The target is the transcriptional regulator MraZ.

Target sequence: MFRGSFEHAIDDKGRLSIPARYREILKRRRERELILVDPLFDACIVAYPIKAWQQIEQNLLSHGNSDRKFREYARLISAHAVESTVDSQGRILIPPQLREKADLRRDVVIVGVLDKIEIWNRERWTSFCAQERDPEDYAGKLAELGIRV

Starting binder: SVYPLYAKREGDEVYLSLLYVDEETLAPVDALADKDGNIFAARFYKPGVDVKEIQEAAREIVAKLNQ

A model of the two together, with the target as the first chain:
Amino acid sequence: MFRGSFEHAIDDKGRLSIPARYREILKRRRERELILVDPLFDACIVAYPIKAWQQIEQNLLSHGNSDRKFREYARLISAHAVESTVDSQGRILIPPQLREKADLRRDVVIVGVLDKIEIWNRERWTSFCAQERDPEDYAGKLAELGIRV
Amino acid sequence: SVYPLYAKREGDEVYLSLLYVDEETLAPVDALADKDGNIFAARFYKPGVDVKEIQEAAREIVAKLNQ
Repeated sequence: MFRGSFEHAIDDKGRLSIPARYREILKRRRERELILVDPLFDACIVAYPIKAWQQIEQNLLSHGNSDRKFREYARLISAHAVESTVDSQGRILIPPQLREKADLRRDVVIVGVLDKIEIWNRERWTSFCAQERDPEDYAGKLAELGIRV
Repeated sequence: SVYPLYAKREGDEVYLSLLYVDEETLAPVDALADKDGNIFAARFYKPGVDVKEIQEAAREIVAKLNQ
């Protein structure tokens, strides 16, 4: 499981070092391929190990007669998905189109979220973490259900 | 409406990557649930998510995984 956050930098060629801890996990699982996607919430790019992405693709396809917004989402996320292999130096290439969509500049934060890796513009990540959640929207509703934030 | 994008059982926990959709909102939600589908931790990326609907969906998804 990917956990924690790491401040890293994208180089002039669009390459990003994967944190050593995440590389160990991928190596144990015999995975070197990541699928990079724009999840369409204007905050980050997400990297999925290929086995996780295969499940996502299956789920996207299985809801073809669903809500129009879901079908549009499925189409757009699939159209922007790009494979990037972890190279011998432990880096991935992030294509320019994906860097532009998430405003990925030199300074980024790499965030582990269990089976996925998020790549954030550092300033956007700082803002996301500094946001006070609306207590009425989340904490109140979660407390009614017995859920911790 | 709540769509499962990804679900994985890890021991007694289930990781859920969900997409919440209503007339005004399209929002991802990441959640951890117990073996019965009761969410005990979540990350909300955008406001406007109906948490009750998320919890109901998690129970249904976990029930399918238990089959």

Every structure described here, and every gain, loss or tie, was computed rather than measured.

## Mutant 1: D22 and E23

D22→A + E23→L scored level with the starting binder, which remained the parent. Both loop residues hydrogen-bonded to target K69 through their backbones, and their replacements did the same. That probably explains why the acidic side chains were dispensable.

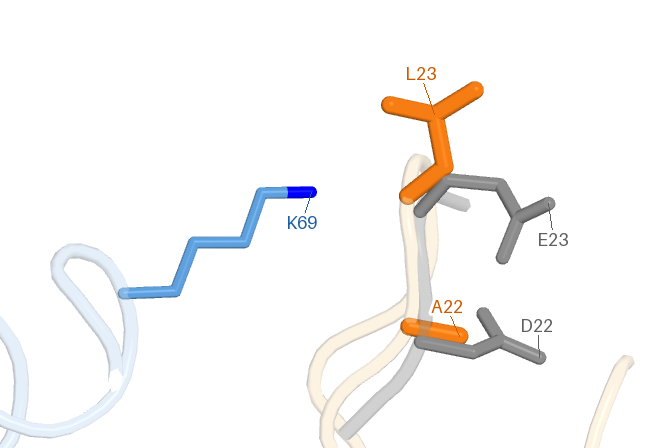
D22→A + E23→L beside target K69, with old side chains in gray, new ones in orange and target residues in blue. The close-ups each come from a single predicted structure, whose polar contacts are dashed; only those that persist from model to model count as bonds in the text.

## Mutant 2: K8 and I39

K8→R + I39→Y was predicted to impair binding severely. Binder K8 had formed a salt bridge with target D115, and binder I39 had rested against target I147. Both replacements were bulkier, but the mutant could not be placed reliably, so the cause remained unclear.

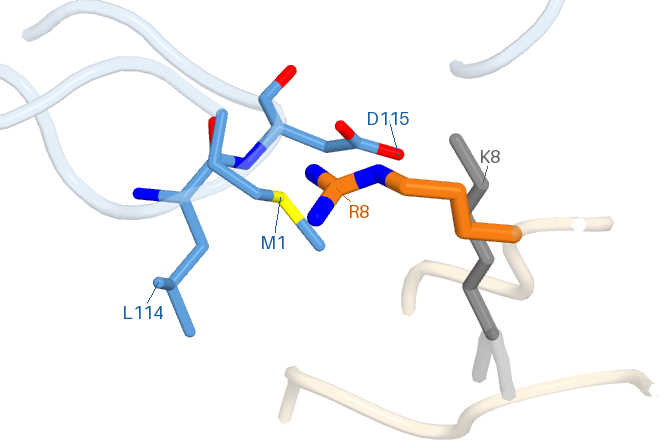
K8→R overlaid on the parent's pose, near target M1, L114 and D115.

## Mutant 3: Y3 and L32

Y3→F + L32→A left predicted affinity about the same. Phenylalanine kept the ring's contacts with target H63, D67 and F70, while losing S66 and a hydrogen bond to the D67 backbone. Alanine no longer reached target L114. Apparently the parent could spare both the hydroxyl and that leucine contact.

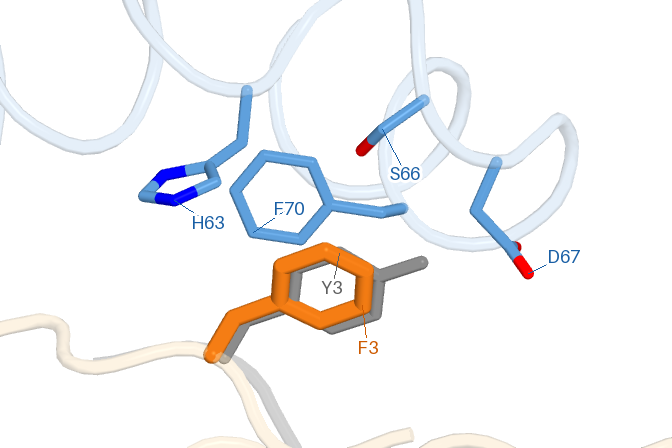
Y3→F among target H63, S66, D67 and F70.

## Mutant 4: L5 and V21

L5→T + V21→N scored far below the parent and yielded no trustworthy complex. Binder L5 had made a backbone hydrogen bond to target N59, and binder V21 had lain against target D67 and K69. Making both positions polar may have weakened the packing of their strands.

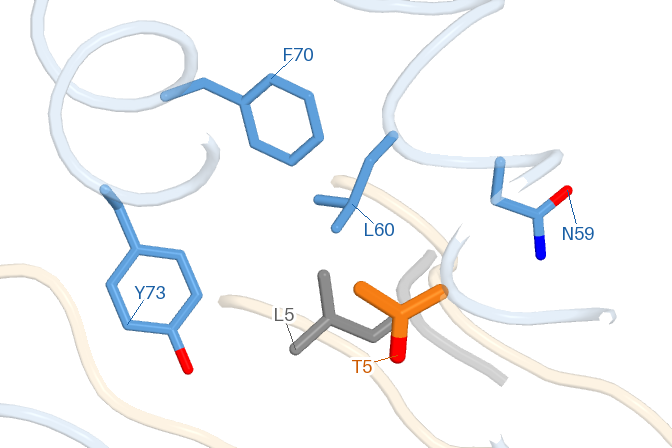
L5→T with target N59, L60, F70 and Y73.

## Mutant 5: L26, A42 and P47

L26→V + A42→I + P47→R was neither superior nor inferior by the score. The shorter valine kept target K69 but lost Y73. Isoleucine settled against target I147, and arginine formed a salt bridge with target D137. These additional contacts brought no net benefit.

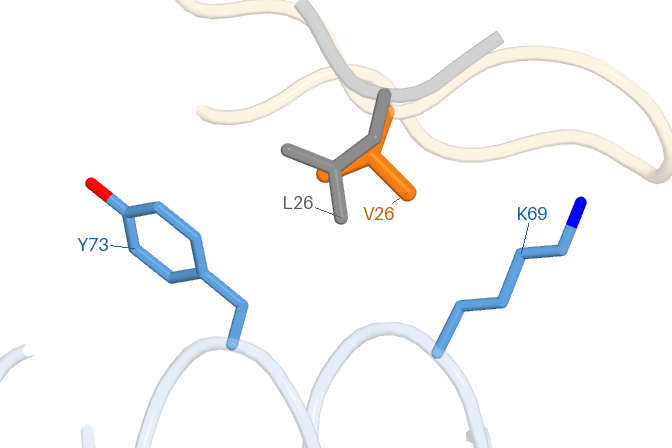
L26→V beside target K69 and Y73.

## Mutant 6: K8, F40 and K46

With K8→E + F40→L + K46→R, predicted affinity was lower. Reversing the charge at position 8 removed the salt bridge to target D115, and binder Y6 lost its hydrogen bond to the same aspartate. L40 stayed peripheral, while R46 touched target F41. Weaker engagement of D115 was a plausible cause.

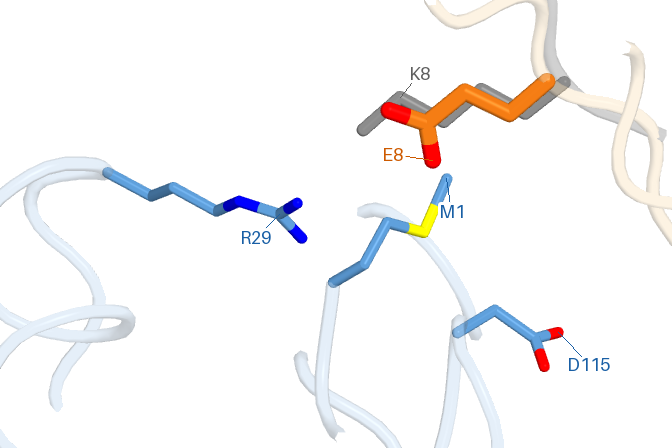
K8→E near target M1, R29 and D115.

## Mutant 7: Y15 and K52

Y15→I + K52→E was predicted to improve binding and became the new parent. The tyrosine had contacted target L114 and D115, whereas isoleucine sat against M1 and L114, a hydrophobic pair suited to an aliphatic side chain. Binder position 52 went from no stable contact to grazing target L145. Either mutation could have contributed.

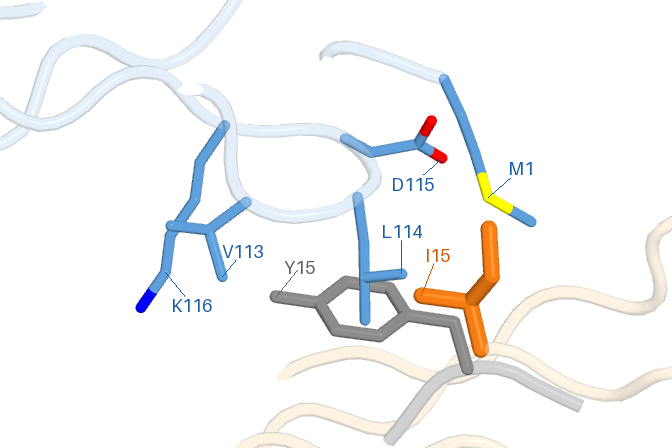
Y15→I with target M1, V113, L114, D115 and K116.

## Mutant 8: Y3, L26 and V51

Y3→H + L26→A + V51→A scored on a par with the new parent. Of the tyrosine's partners on the target, histidine retained only F70. A26 gave up target Y73, and A51 kept target L145 while losing Y138 and L142. New contacts, such as binder A27 with target F41, may have compensated.

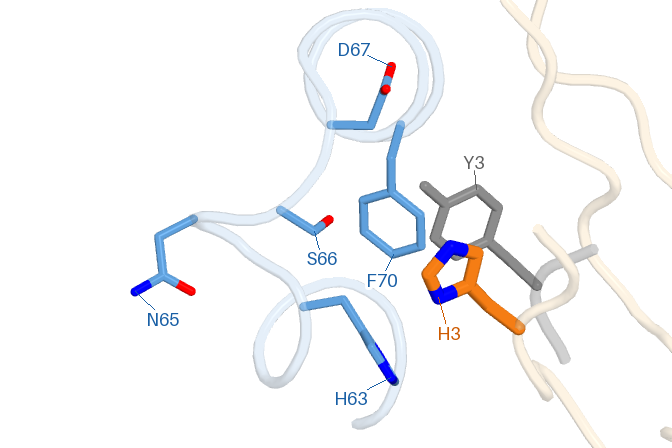
Y3→H near target H63, N65, S66, D67 and F70.

## Mutant 9: Y3 and A41

No real change in affinity was expected from Y3→H + A41→E. Here histidine touched target F70 and hydrogen-bonded to D67, though it covered less of the target than tyrosine had. Glutamate turned a marginal contact with target R148 into a salt bridge, possibly offsetting a small cost at position 3.

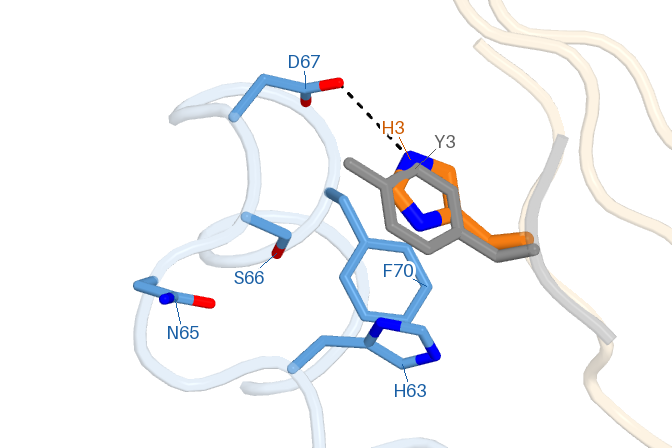
Y3→H alongside target H63, N65, S66, D67 and F70.

## Mutant 10: Y3 and R43

Y3→H + R43→K tied with the parent. Histidine again engaged target D67 and F70. Lysine preserved the arginine's salt bridge to target E118 and also touched F128, suggesting that either positive side chain could serve there.

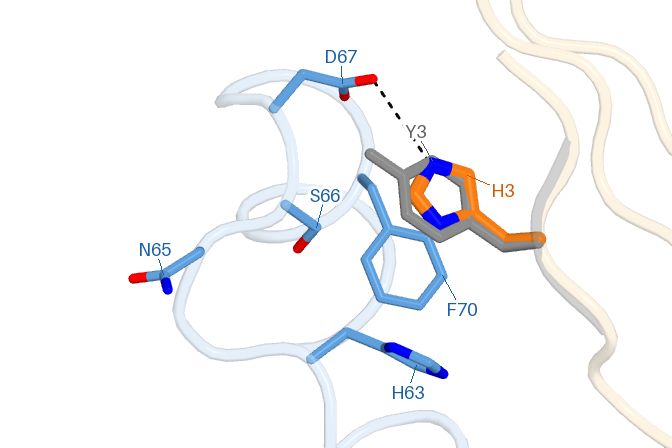
Y3→H with target residues H63, N65, S66, D67 and F70.

## Mutant 11: E10, L19 and L26

E10→D + L19→F + L26→A was superior by the score, and all three mutations were carried forward. Leucine 19 had contacted target F70 and Y73, and phenylalanine added F41, fitting a ring into an aromatic cluster. A26 again relinquished target Y73, and D10 stayed at the fringe near target M1.

Because L26→A had already appeared in a tie, F19 was the likeliest contributor, though it was not isolated. The gain came despite binder D22 and E23 losing their backbone hydrogen bonds to target K69.

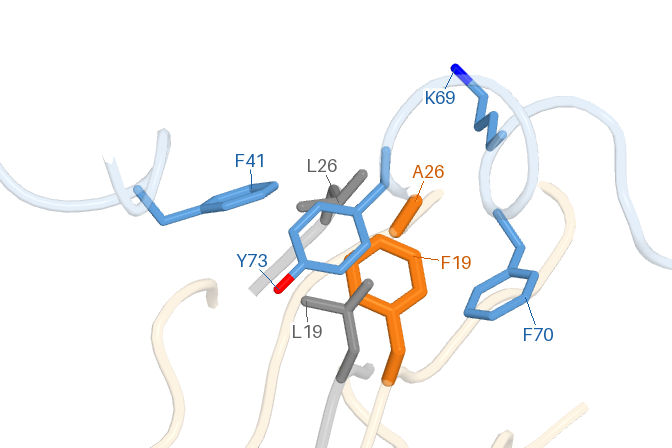
L19→F + L26→A among target F41, K69, F70 and Y73.

## Mutant 12: Y6, I15 and F40

Y6→Q + I15→H + F40→I was expected to reduce affinity sharply. Binder Y6 had spanned target A52, Q55, I56 and D115, hydrogen-bonding to the last, but glutamine reached only I56. H15 kept only target L114, and I40 remained peripheral. The binder's salt bridges to target K116 and E118 also vanished, suggesting that the disturbance spread.

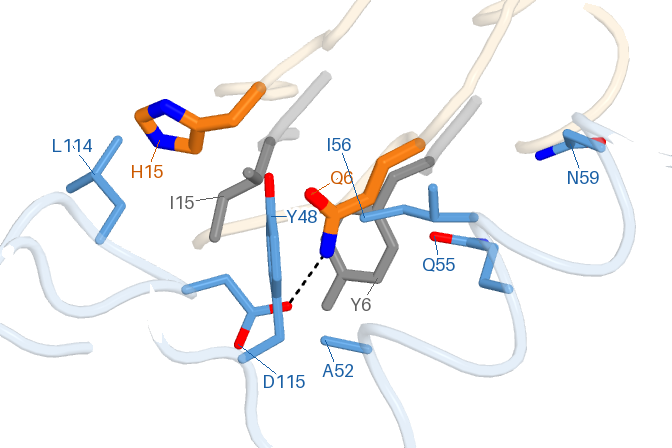
Y6→Q + I15→H with target Y48, A52, Q55, I56, N59, L114 and D115.

## Mutant 13: S1 and R43

Predicted affinity was far lower for S1→F + R43→I, and its placement on the target was uncertain. Binder S1 had hydrogen-bonded to target D67, while binder R43 had formed salt bridges with target D42 and E118. Hydrophobic side chains could reproduce neither interaction and may have left those acids without partners.

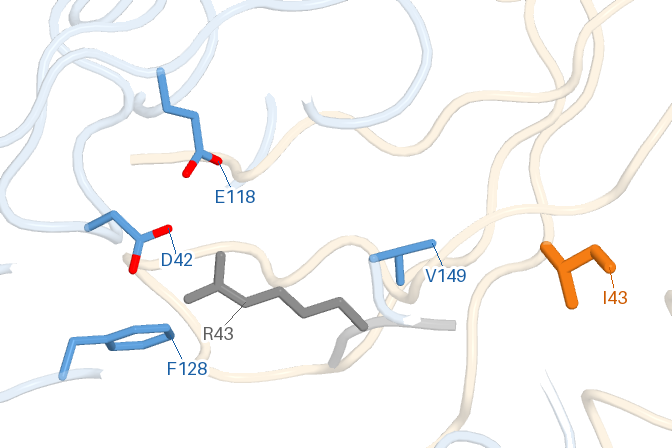
R43→I superimposed on the parent's pose, near target D42, E118, F128 and V149.

## Mutant 14: S17 and A41

S17→L + A41→E scored above the parent and replaced it. Serine had made no lasting contact, whereas leucine reached the hydrophobic I56 of the target. Glutamate again paired with target R148, and binder A42 gained a backbone hydrogen bond to that arginine's backbone, as in strand pairing. A41→E had earlier been part of a tie, so the gain may have depended on L17 or on the changed background.

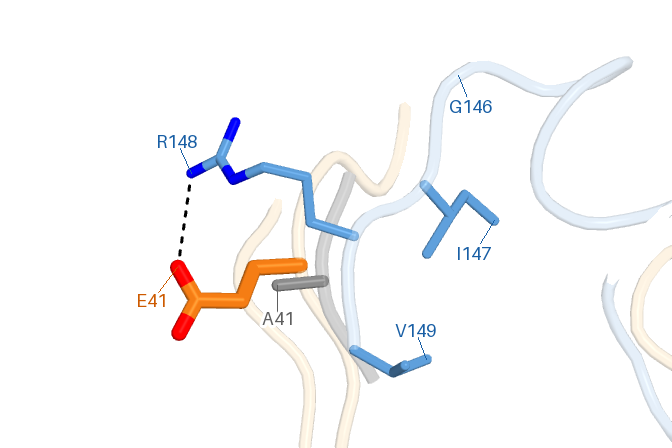
A41→E beside target G146, I147, R148 and V149.

## Mutant 15: Y6, L32 and A42

Y6→V + L32→Y + A42→V was markedly inferior by the score. Valine 6 retained only target I56, and binder A7 lost its backbone hydrogen bond to target Q55. Y32 and V42 kept their predecessors' contacts and added target R3 and I147, respectively. That pointed to the missing ring at position 6 as the probable cause.

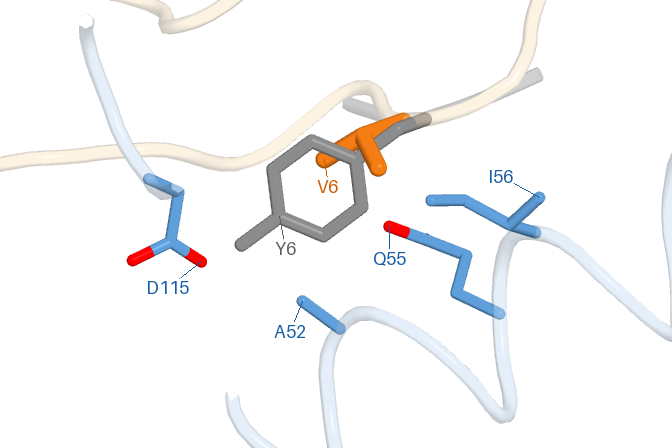
Y6→V with target A52, Q55, I56 and D115.

## Mutant 16: K8 and I39

K8→L + I39→M was predicted to impair binding greatly, with no dependable binding arrangement emerging. Leucine could not replace the lysine's salt bridge to target D115, and methionine altered the side chain facing target I147. Charge alone could not account for every result here, since K8→R had also fared badly, likewise alongside a mutation of I39.

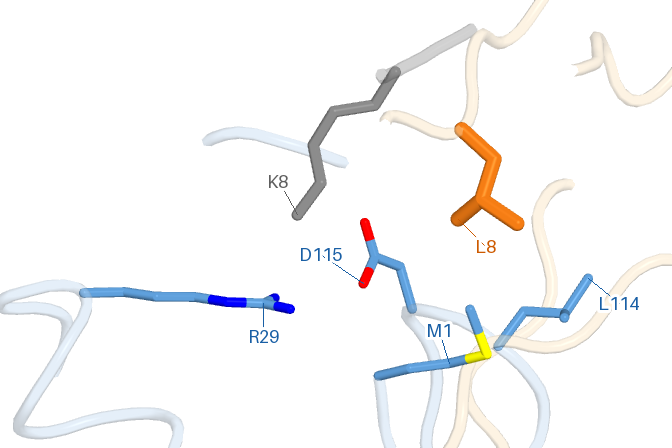
K8→L laid over the parent's pose, near target M1, R29, L114 and D115.

## Mutant 17: F19, D30 and R43

F19→I + D30→E + R43→F scored far below the parent. Isoleucine kept target F70 and Y73 but lost F41, and E30 preserved the salt bridge to target K116. F43 touched target L114 and surrendered the salt bridges to D42 and E118. As with R43→I, removing the positive charge was a likely factor, perhaps compounded by losing the ring at 19.

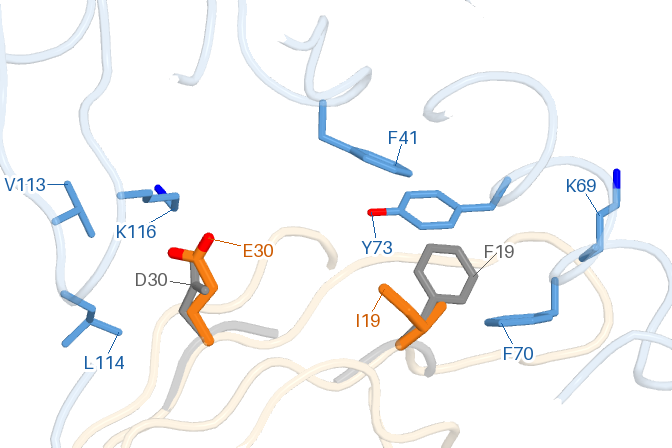
F19→I + D30→E with target F41, K69, F70, Y73, V113, L114 and K116.

## Mutant 18: Y6 and A42

Y6→F + A42→P was expected to reduce affinity. Phenylalanine kept the tyrosine's packing but could not hydrogen-bond to target D115. Proline touched target L142, L145 and I147, but it has no amide hydrogen, and the backbone pairing with target R148 disappeared, as did the salt bridge from binder E41. Either loss could have explained the decline.

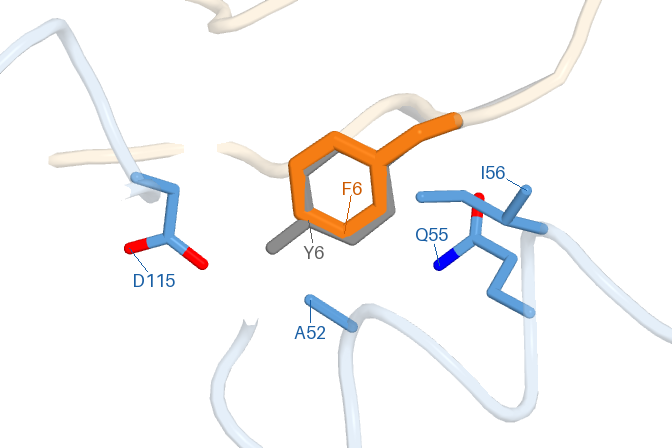
Y6→F among target A52, Q55, I56 and D115.

## The resulting binder

Mutant 14 was the best design overall and scored far above the start, with a confidently predicted interface. It carried E10→D + Y15→I + S17→L + L19→F + L26→A + A41→E + K52→E.

Final binder: SVYPLYAKRDGDEVILLLFYVDEETAAPVDALADKDGNIFEARFYKPGVDVEEIQEAAREIVAKLNQ

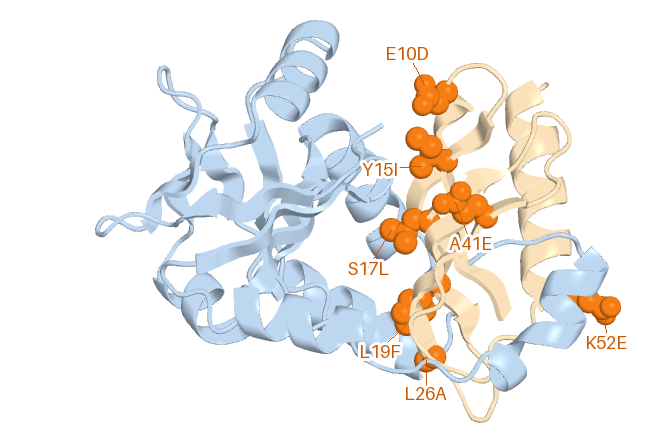
The final complex, with the target in pale blue, the binder in pale orange and side chains differing from the start as orange spheres.

## What MraZ wants from a binder

The predictions favored hydrophobic side chains along the binder's second strand: I15 against target M1 and L114, L17 against I56, and an aromatic F19 among F41, F70 and Y73. They also favored tyrosine at binder position 6, with its ring across target A52, Q55 and I56 and its hydroxyl available to D115.

The preferred charges complemented the target: binder K8 opposite D115, arginine or lysine at 43 opposite E118, and E41 opposite R148, with a backbone at 42 free to pair with that arginine. Binder positions 3, 22, 23 and 26 tolerated the changes tried.

Mutations best avoided, by these predictions, were replacing Y6, K8 or I39, making L5 and V21 polar, making position 43 hydrophobic and placing proline at 42. Each appeared only in combination with other mutations, so its individual cost remained an inference.